The surface this binder covers is a largely hydrophobic patch where a helix lies beside several strands, with a stretch near the N-terminus at its edge. It belongs to a surface antigen domain-containing protein from Acidocella aminolytica. The binder is an 86-residue helical miniprotein that meets the patch mainly through its third helix and the loop after it.

Target sequence: MSGIPTGVMTSGDWSAFQAAAQKLLGEMPSTLGQHQDWKGPSGASGTLTIERIYEKDDMPCRTLGSVFNTKTNPGTYQYKLNMCRDSKGEWKILS

Starting binder: DEEEFELEFEFEFENNEELLKYFRKLKRLFKKVKKAIKKNPKKRKKLIQILNQIAAYLYMVKYFPVDPDTLRKILKDLESKVDAVL

The two are predicted to dock like this:
């Protein structure tokens, strides 16, 4: 991503974040507190953690919490992603 | 460069007009927050946090499926967060 906006992460950083989410969601069995570190090409880095294991609409679900830092706008940032796995085994975004 | 950024966010939900509608609204919200950061230096940190949340969804929907109702709710929650700061 060029022409970086005033945001804190680039597309490459989000790609690294996404890969960490895929890896964490793909590990079996899921354990509360399980985590995956990641680093992005712009110097962003963080940790994704399984913060919650639950069910919704008969689907297994996870809350992934992220704490990350960036070089371009220094500071600690947080993001939570709720995912549920459908009957095909694909993780869908819930919130 | 905003033009290149727009191309990076140009993932389209072909044959899903409802998802495409909400995705485009989320892109517009991203641009609104980005402009608001420039105009509101005192609120910069909070707005950057929200901007990053919007960007996360714009990128994550390329890799993980999402239902239209879910994307609509995400959009409304983010709009509410923006309104609360501004």
């Amino acid at each position: 991503m060029s022409g970086i906006p005033t945001g804190v992460m680039t597309s490459g950083d989000w790609s690294a974040f996404q890969a960490a989410a895929q890896k964490l969601l793909g590990e079996m069995p899921s354990t509360l507190g399980q985590h995956q570190d990641w680093k992005g090409p712009s110097g962003a880095s963080g940790t994704l953690t399984i913060e919650r294991i639950y069910e919704k609409d008969d689907m297994p679900c996870r809350t992934l919490g992220s704490v990350f830092n960036t070089k371009t706008n220094p500071g600690t940032y947080q993001y939570k992603l709720n995912m549920c796995r459908d009957s095909k085994g694909e993780w869908k975004i819930l919130s | 460069d905003e033009e290149e950024f727009e191309l990076e966010f140009e993932f389209e939900f072909e044959n899903n007009e409802e998802l495409l509608k909400y995705f485009r609204k989320l892109k517009r919200l991203f641009k609104k927050v980005k402009k608001a950061i420039k105009k509101n230096p005192k609120k910069r940190k909070k707005l950057i946090q929200i901007l990053n949340q919007i960007a996360a969804y714009l990128y994550m929907v390329k890799y993980f499926p999402v239902d239209p109702d879910t994307l609509r709710k995400i959009l409304k929650d983010l709009e509410s967060k923006v309104d609360a700061v501004l």

All structures and effects on binding here come from computation, and none is measured. Each trial makes replacements in the binder and is compared with the parent, the best design up to that point.

Trial 1 puts glutamine in place of Glu3 and arginine in place of Lys45. The predicted hold on the target is neither tighter nor looser. Position 3, in the first helix, has no lasting contact either way. Arg45, in the third helix, keeps the lysine's positive charge and only grazes the target's Pro74 and Tyr77. The starting design remains the parent.

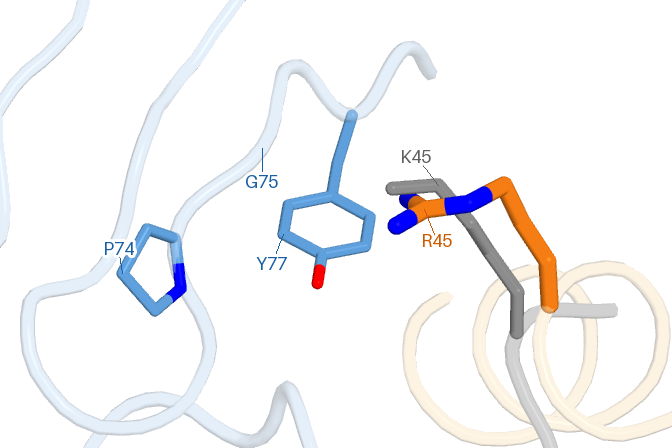
Arginine in place of Lys45 near the target's Pro74 and Tyr77, with the old side chain gray, the new one orange and target residues blue. These views use one predicted model apiece and draw its polar contacts as dashes; the text follows the consensus of the predictions, so the two can differ.

Trial 2 evaluates alanine in place of Asn52 and tyrosine in place of Phe64. This binder is predicted to bind about as strongly as the parent. In the third helix, position 52 trades the target's Val8 for Tyr79 and stays against Phe68. In the loop, Tyr64 keeps the phenylalanine's contacts with the target's Leu25, Met83, Trp91 and Ile93, and adds hydrogen bonds to Gln18 and the backbone of Gln22. The new bonds bring the pair no net gain, and neither replacement is kept.

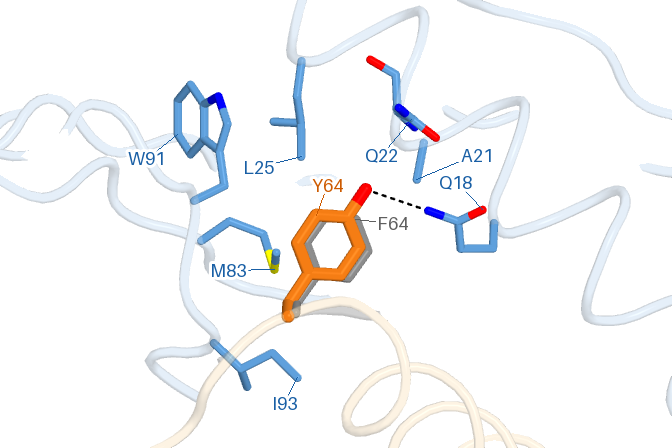
Tyrosine in place of Phe64 among the target's Gln18, Gln22, Leu25, Met83, Trp91 and Ile93.

Once trial 3 puts tyrosine in place of Asn40 and methionine in place of Ile48, the binder is expected to grip more loosely than the parent. Loop position 40 stays off the target. In the third helix, Ile48 rests on the target's Tyr77, whereas Met48 lies against Gly7 and Val8, and the binder's Asn52 loses the target's Phe68. Giving up these aromatic contacts may be the cost, though either replacement could be responsible. Both are dropped.

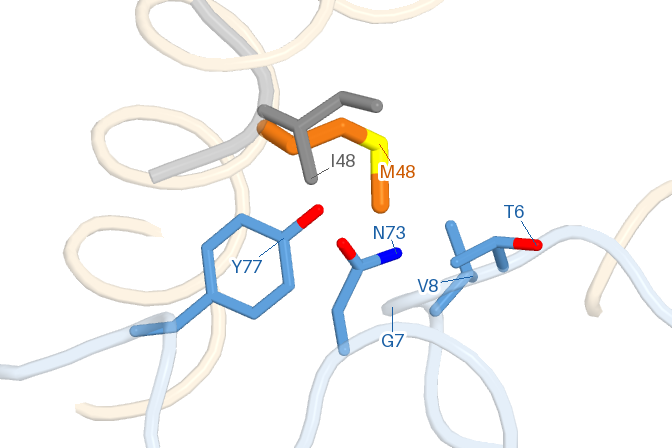
Methionine in place of Ile48, with the target's Gly7, Val8 and Tyr77.

If the binder takes glutamate in place of Gln53 and leucine in place of Ala56, as in trial 4, its complex is predicted to form more readily. Both sit in the third helix. Ala56 touches the target's Trp14 and Tyr79, and the longer leucine also reaches Phe17 and Leu81. Glu53 settles against the target's Tyr79, which the glutamine only brushes. Filling a hydrophobic hollow between the target's helix and strands is a plausible explanation, but the replacements are not tested apart. This design becomes the parent.

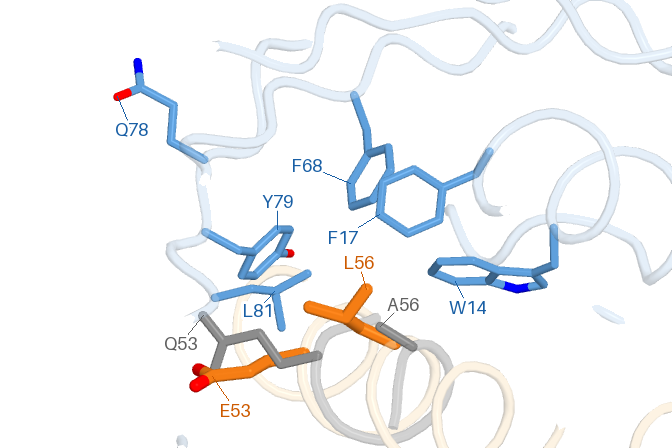
Leucine in place of Ala56 and glutamate in place of Gln53, with the target's Trp14, Phe17, Tyr79 and Leu81.

Trial 5 puts asparagine in place of Glu8 and arginine in place of Lys35. The modelled hold is essentially unchanged. Glu8, in the first helix, has a faint contact with the target's Ser11 that the shorter asparagine lacks, and position 35, in the second helix, stays clear of the target. A hydrogen bond from the binder's Arg44 to the target's Asn73 also disappears, at no evident cost. The parent stays.

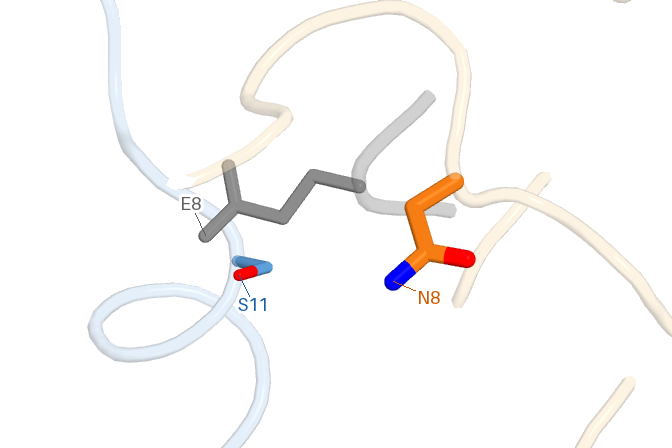
Asparagine in place of Glu8 near the target's Ser11.

Trial 6 evaluates methionine in place of Ile48 together with alanine in place of Asn52. This binder is predicted to bind more strongly than the parent. Ala52 gives up the asparagine's hydrogen bonds to the backbone of the target's Gly7 and Val8, and lies against Tyr77 as well as Tyr79. Position 48 moves from the target's Tyr77 to Ile4. The binder shifts, bringing its Met60 against the target's Leu81 and Ile93, while its Gln49 exchanges a hydrogen bond to the backbone of the target's Gln78 for one to that of Thr76.

A small residue at 52 may let the helix sit closer to the strands. Neither replacement brought a gain in its earlier pairing, so the benefit may depend on their combination or on those made in trial 4. Both are carried forward in the new parent.

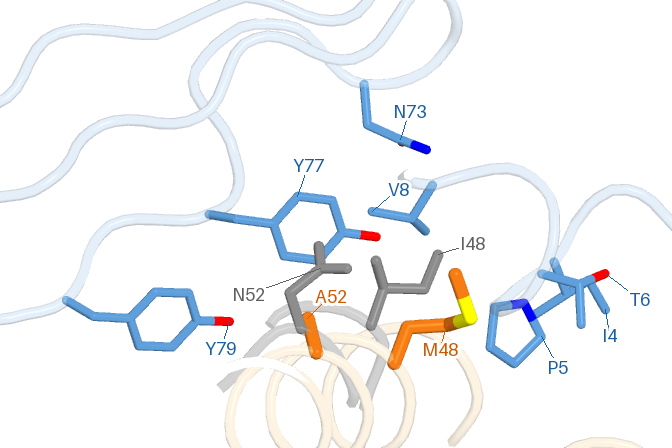
Alanine in place of Asn52 and methionine in place of Ile48, with the target's Ile4, Val8, Tyr77 and Tyr79.

Once trial 7 puts arginine in place of Lys45 and lysine in place of Gln49, the binder is expected to grip about as tightly as the parent. Position 45 makes no lasting contact. Lys49, in the third helix, loses the hydrogen bond to the target's Thr76 backbone but keeps the contact with Tyr77 and a backbone hydrogen bond with Tyr79. The lost bond appears dispensable, and the parent is unchanged.

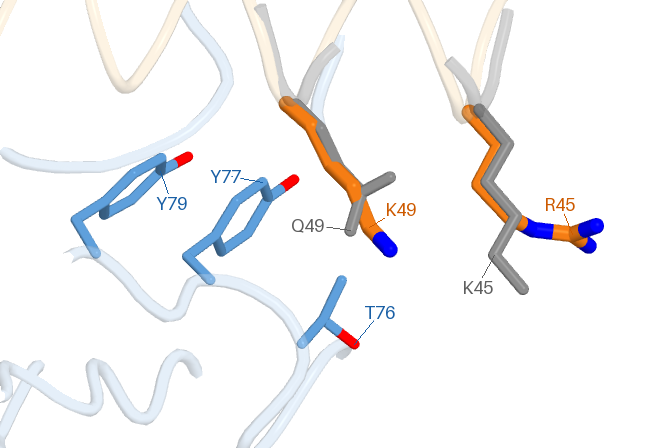
Lysine in place of Gln49 and arginine in place of Lys45, with the target's Thr76, Tyr77 and Tyr79.

With phenylalanine in place of Leu51 and leucine in place of Val61 in trial 8, the complex is predicted to form less readily. Both enlarge the third helix's side chains and gain contact: Phe51 reaches the target's Pro5, and Leu61 presses on Ile93, which the valine only skims. However, the binder shifts and its Met60 loses the target's Ile93. The added bulk may disturb a fit that was already close. Neither is kept.

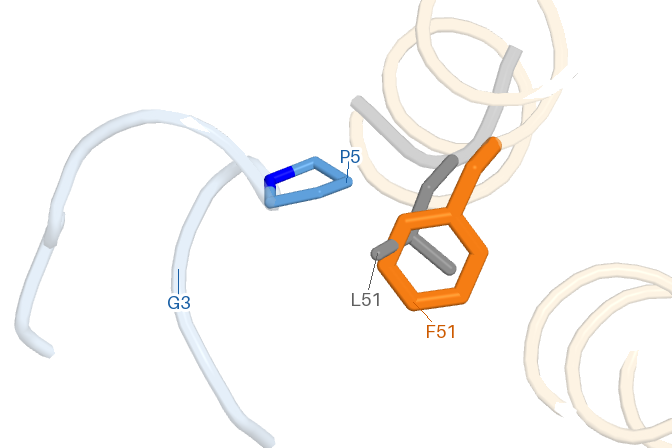
Phenylalanine in place of Leu51 beside the target's Gly3 and Pro5.

Trial 9 puts phenylalanine in place of Glu2 and leucine in place of Phe64. The predicted hold is much looser. Position 2 stays off the target. Leu64 keeps the target's Met83 and Ile93 and picks up Phe17, but loses Ala21, Gln22 and Trp91. The binder moves, and its Gln49 loses its contacts with the target's Thr76, Tyr77 and Tyr79. Leucine probably cannot span this pocket as a flat ring does, although an indirect effect of Phe2 is possible. The parent stands.

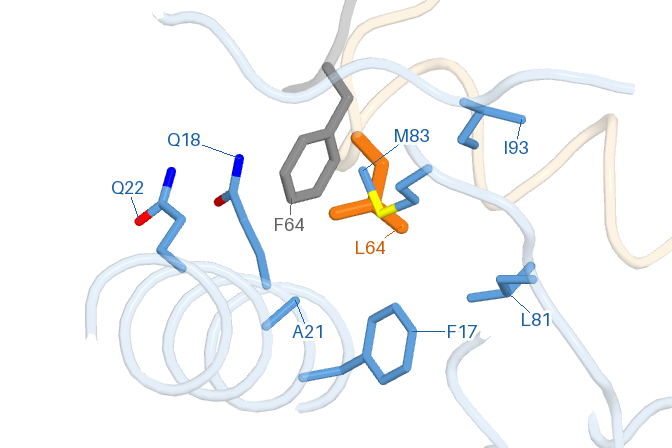
Leucine in place of Phe64 among the target's Phe17, Ala21, Gln22, Met83 and Ile93.

Trial 10 evaluates glutamate in place of Tyr22 and arginine in place of Lys45. This binder is predicted to bind about as well as the parent. Neither position 22, in the second helix, nor position 45 engages the target before or after, which fits the result. Neither replacement is adopted.

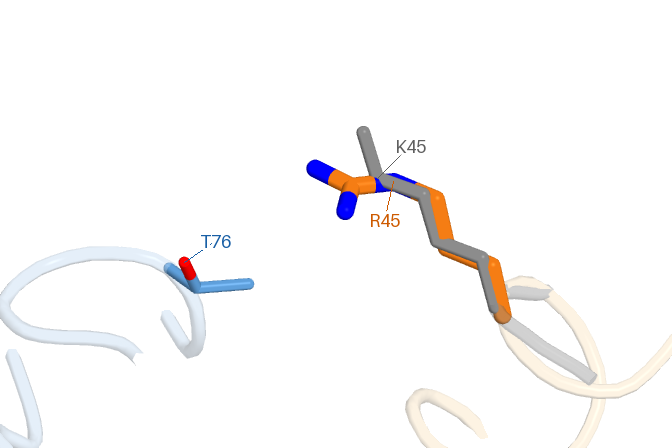
Arginine in place of Lys45 near the target's Thr76.

Once trial 11 puts phenylalanine in place of Tyr63 and methionine in place of Phe64, the binder is expected to grip far more loosely. In the parent, Tyr63 ends the third helix against the target's Gln18, and Phe64 fills the neighboring pocket. The variant has no reliably predicted placement, so its contacts cannot be interpreted. As in trial 9, a large loss accompanies removal of the ring at 64, though the missing hydroxyl at 63 may contribute. Both are discarded.

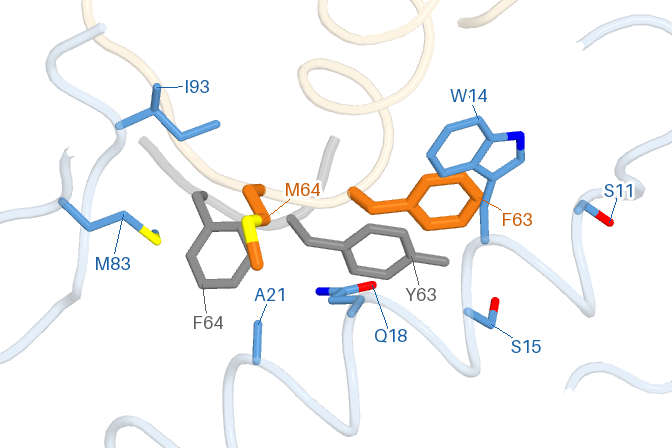
Methionine in place of Phe64 and phenylalanine in place of Tyr63, with the target's Gln18, Ala21, Met83 and Ile93.

With glutamine in place of Glu3 and lysine in place of Gln49 in trial 12, the complex is predicted to form about as readily as the parent's. Position 3 remains out of contact. Lys49 again keeps the target's Tyr77 and Tyr79 while losing Thr76, suggesting that either long polar side chain serves here. The parent is retained.

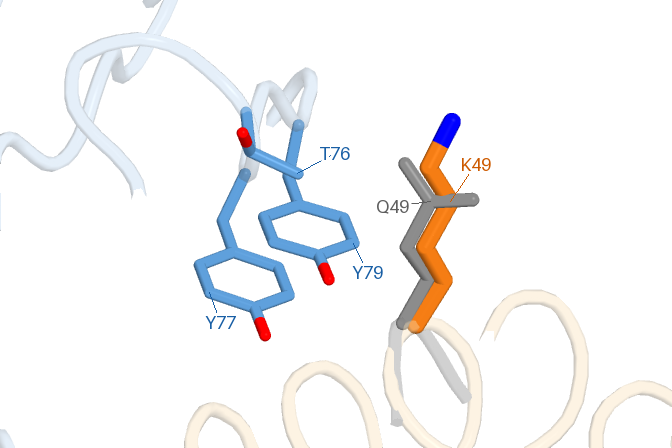
Lysine in place of Gln49 beside the target's Thr76, Tyr77 and Tyr79.

Trial 13 puts valine in place of Arg44 and leucine in place of Ala55, both in the third helix. The modelled hold stays about the same. Position 44 has no lasting contact in either design. Leu55 leans on the target's Trp14, which the alanine hardly reaches, while the binder's Phe64 loses the target's Trp91. The gain and loss may offset each other, and neither replacement is kept.

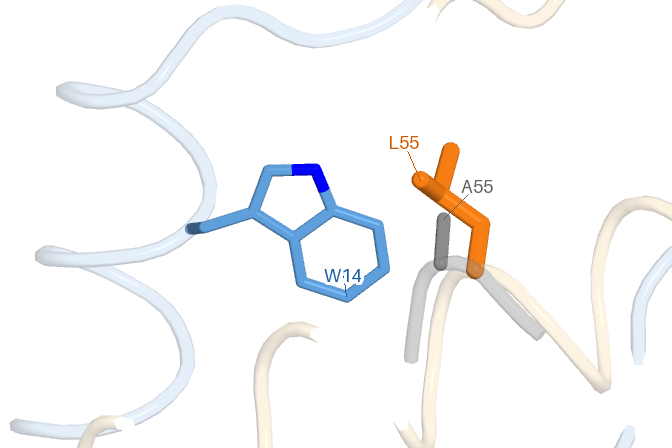
Leucine in place of Ala55 next to the target's Trp14.

Trial 14 evaluates isoleucine in place of Tyr63 and tyrosine in place of Phe64. This binder is predicted to bind more weakly than the parent. Ile63 still touches the target's Gln18. Tyr64 keeps the target's Met83, Trp91 and Ile93, but trades Ala21 and Gln22 for Leu25, without the hydrogen bonds seen in trial 2. The binder shifts and its Met60 leaves the target's Ile93, perhaps to make room for the hydroxyl. The parent stays.

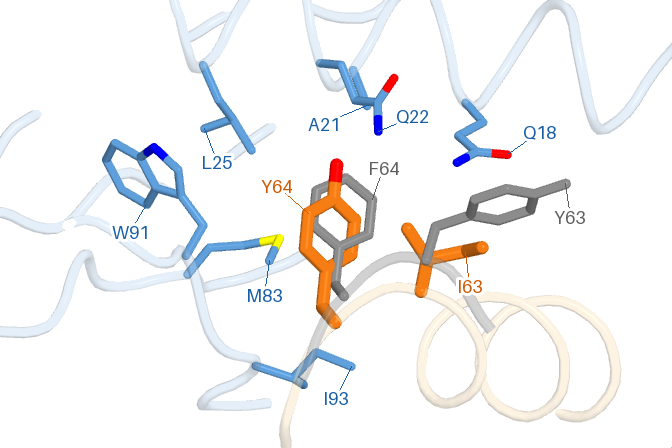
Tyrosine in place of Phe64 and isoleucine in place of Tyr63, with the target's Gln18, Leu25, Met83, Trp91 and Ile93.

Once trial 15 puts serine in place of Glu4 and phenylalanine in place of Tyr59, the binder is expected to grip more loosely. Position 4, in the first helix, is off the target, and either ring at 59, in the third, rests on the target's Trp14. The contacts do not explain the loss. Both replacements are dropped.

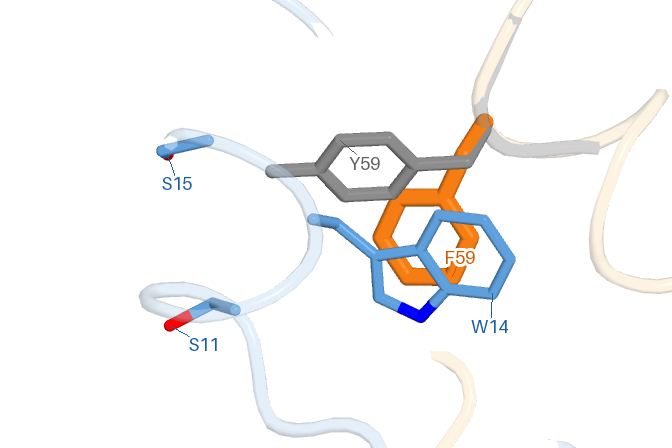
Phenylalanine in place of Tyr59 near the target's Ser11, Trp14 and Ser15.

With arginine in place of Asp1 and valine in place of Ile37 in trial 16, the complex is predicted to form about as readily as before. The charge reversal at the N-terminus and the smaller side chain in the second helix neither make nor break a lasting target contact. The parent is unchanged.

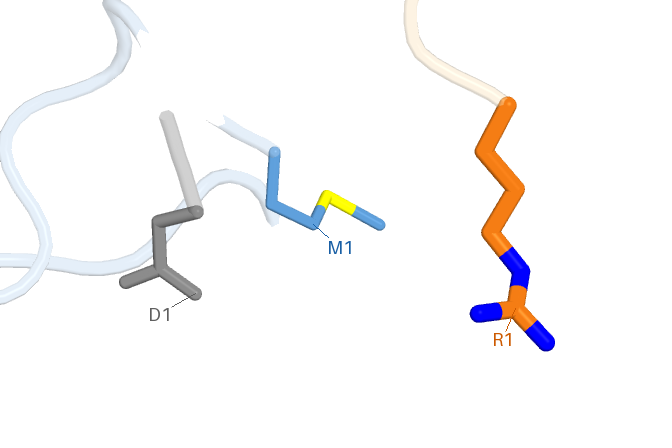
Arginine in place of Asp1 near the target's Met1, with the old binder overlaid on the new pose.

Trial 17 puts phenylalanine in place of Met48 and tyrosine in place of Phe64. The predicted hold is looser. Position 48 leaves the target's Ile4 for Tyr77. Tyr64 trades the target's Ala21 and Gln22 for Gln18 and Leu25, and the binder's Met60 again loses the target's Ile93. Tyrosine was tolerated in trial 2, so it may suit this parent's fit less well, but its partner replacements here and in trial 14 could share the blame. Neither is kept.

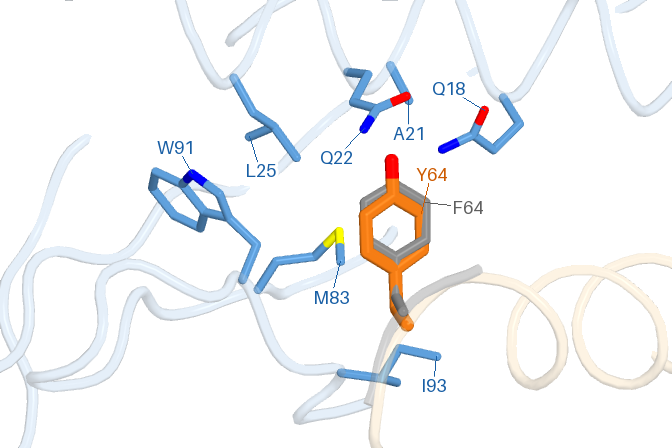
Tyrosine in place of Phe64 among the target's Gln18, Leu25, Met83, Trp91 and Ile93.

The best design overall comes from trial 6 and carries Met48, Ala52, Glu53 and Leu56. It is predicted to bind far better than the starting binder, with a confidently modelled interface.

Final binder: DEEEFELEFEFEFENNEELLKYFRKLKRLFKKVKKAIKKNPKKRKKLMQILAEIALYLYMVKYFPVDPDTLRKILKDLESKVDAVL

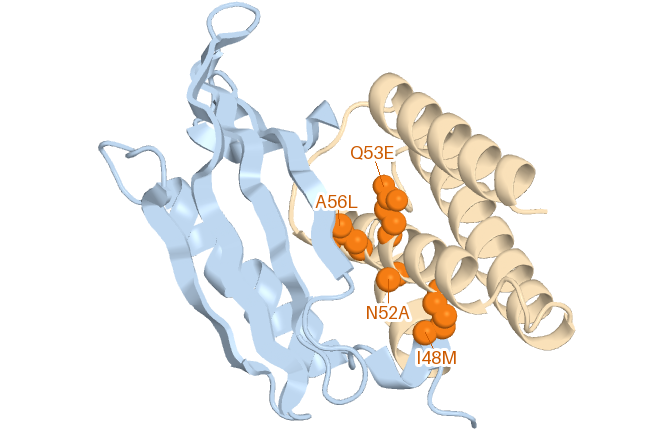
The whole final complex, with the target pale blue, the binder pale orange and the side chains that differ from the start as orange spheres.

Against this target, the predictions favor a hydrophobic face along the binder's third helix, ending in an aromatic loop residue. Leu56 fills the space among the target's Trp14, Phe17, Phe68, Tyr79 and Leu81, and Met60 continues across Phe17, Leu81, Met83 and Ile93. Phenylalanine is the preferred side chain at 64, between the target's Ala21, Gln22, Met83, Trp91 and Ile93. A small residue at 52 is favored in combination with methionine at 48, and Glu53, which arrived with Leu56, lies against the target's Tyr79. The binder's Tyr59 and Tyr63 are best left against the target's Trp14 and Gln18.

Backbone hydrogen bonds flank this core, from binder position 49 to the target's Tyr79 and from Pro65 to its Ile93. The binder's Tyr57 also bonds to the backbone of the target's Ser95, and its Asp67 forms a salt bridge with the target's Lys92, though no trial tests positions 57, 65 or 67.

The predictions argue most strongly against losing the ring at 64. They also disfavor added bulk at 51 and 61 together, and replacements that draw Met60 away from the target's Ile93. Replacements confined to positions off the interface bring no predicted gain.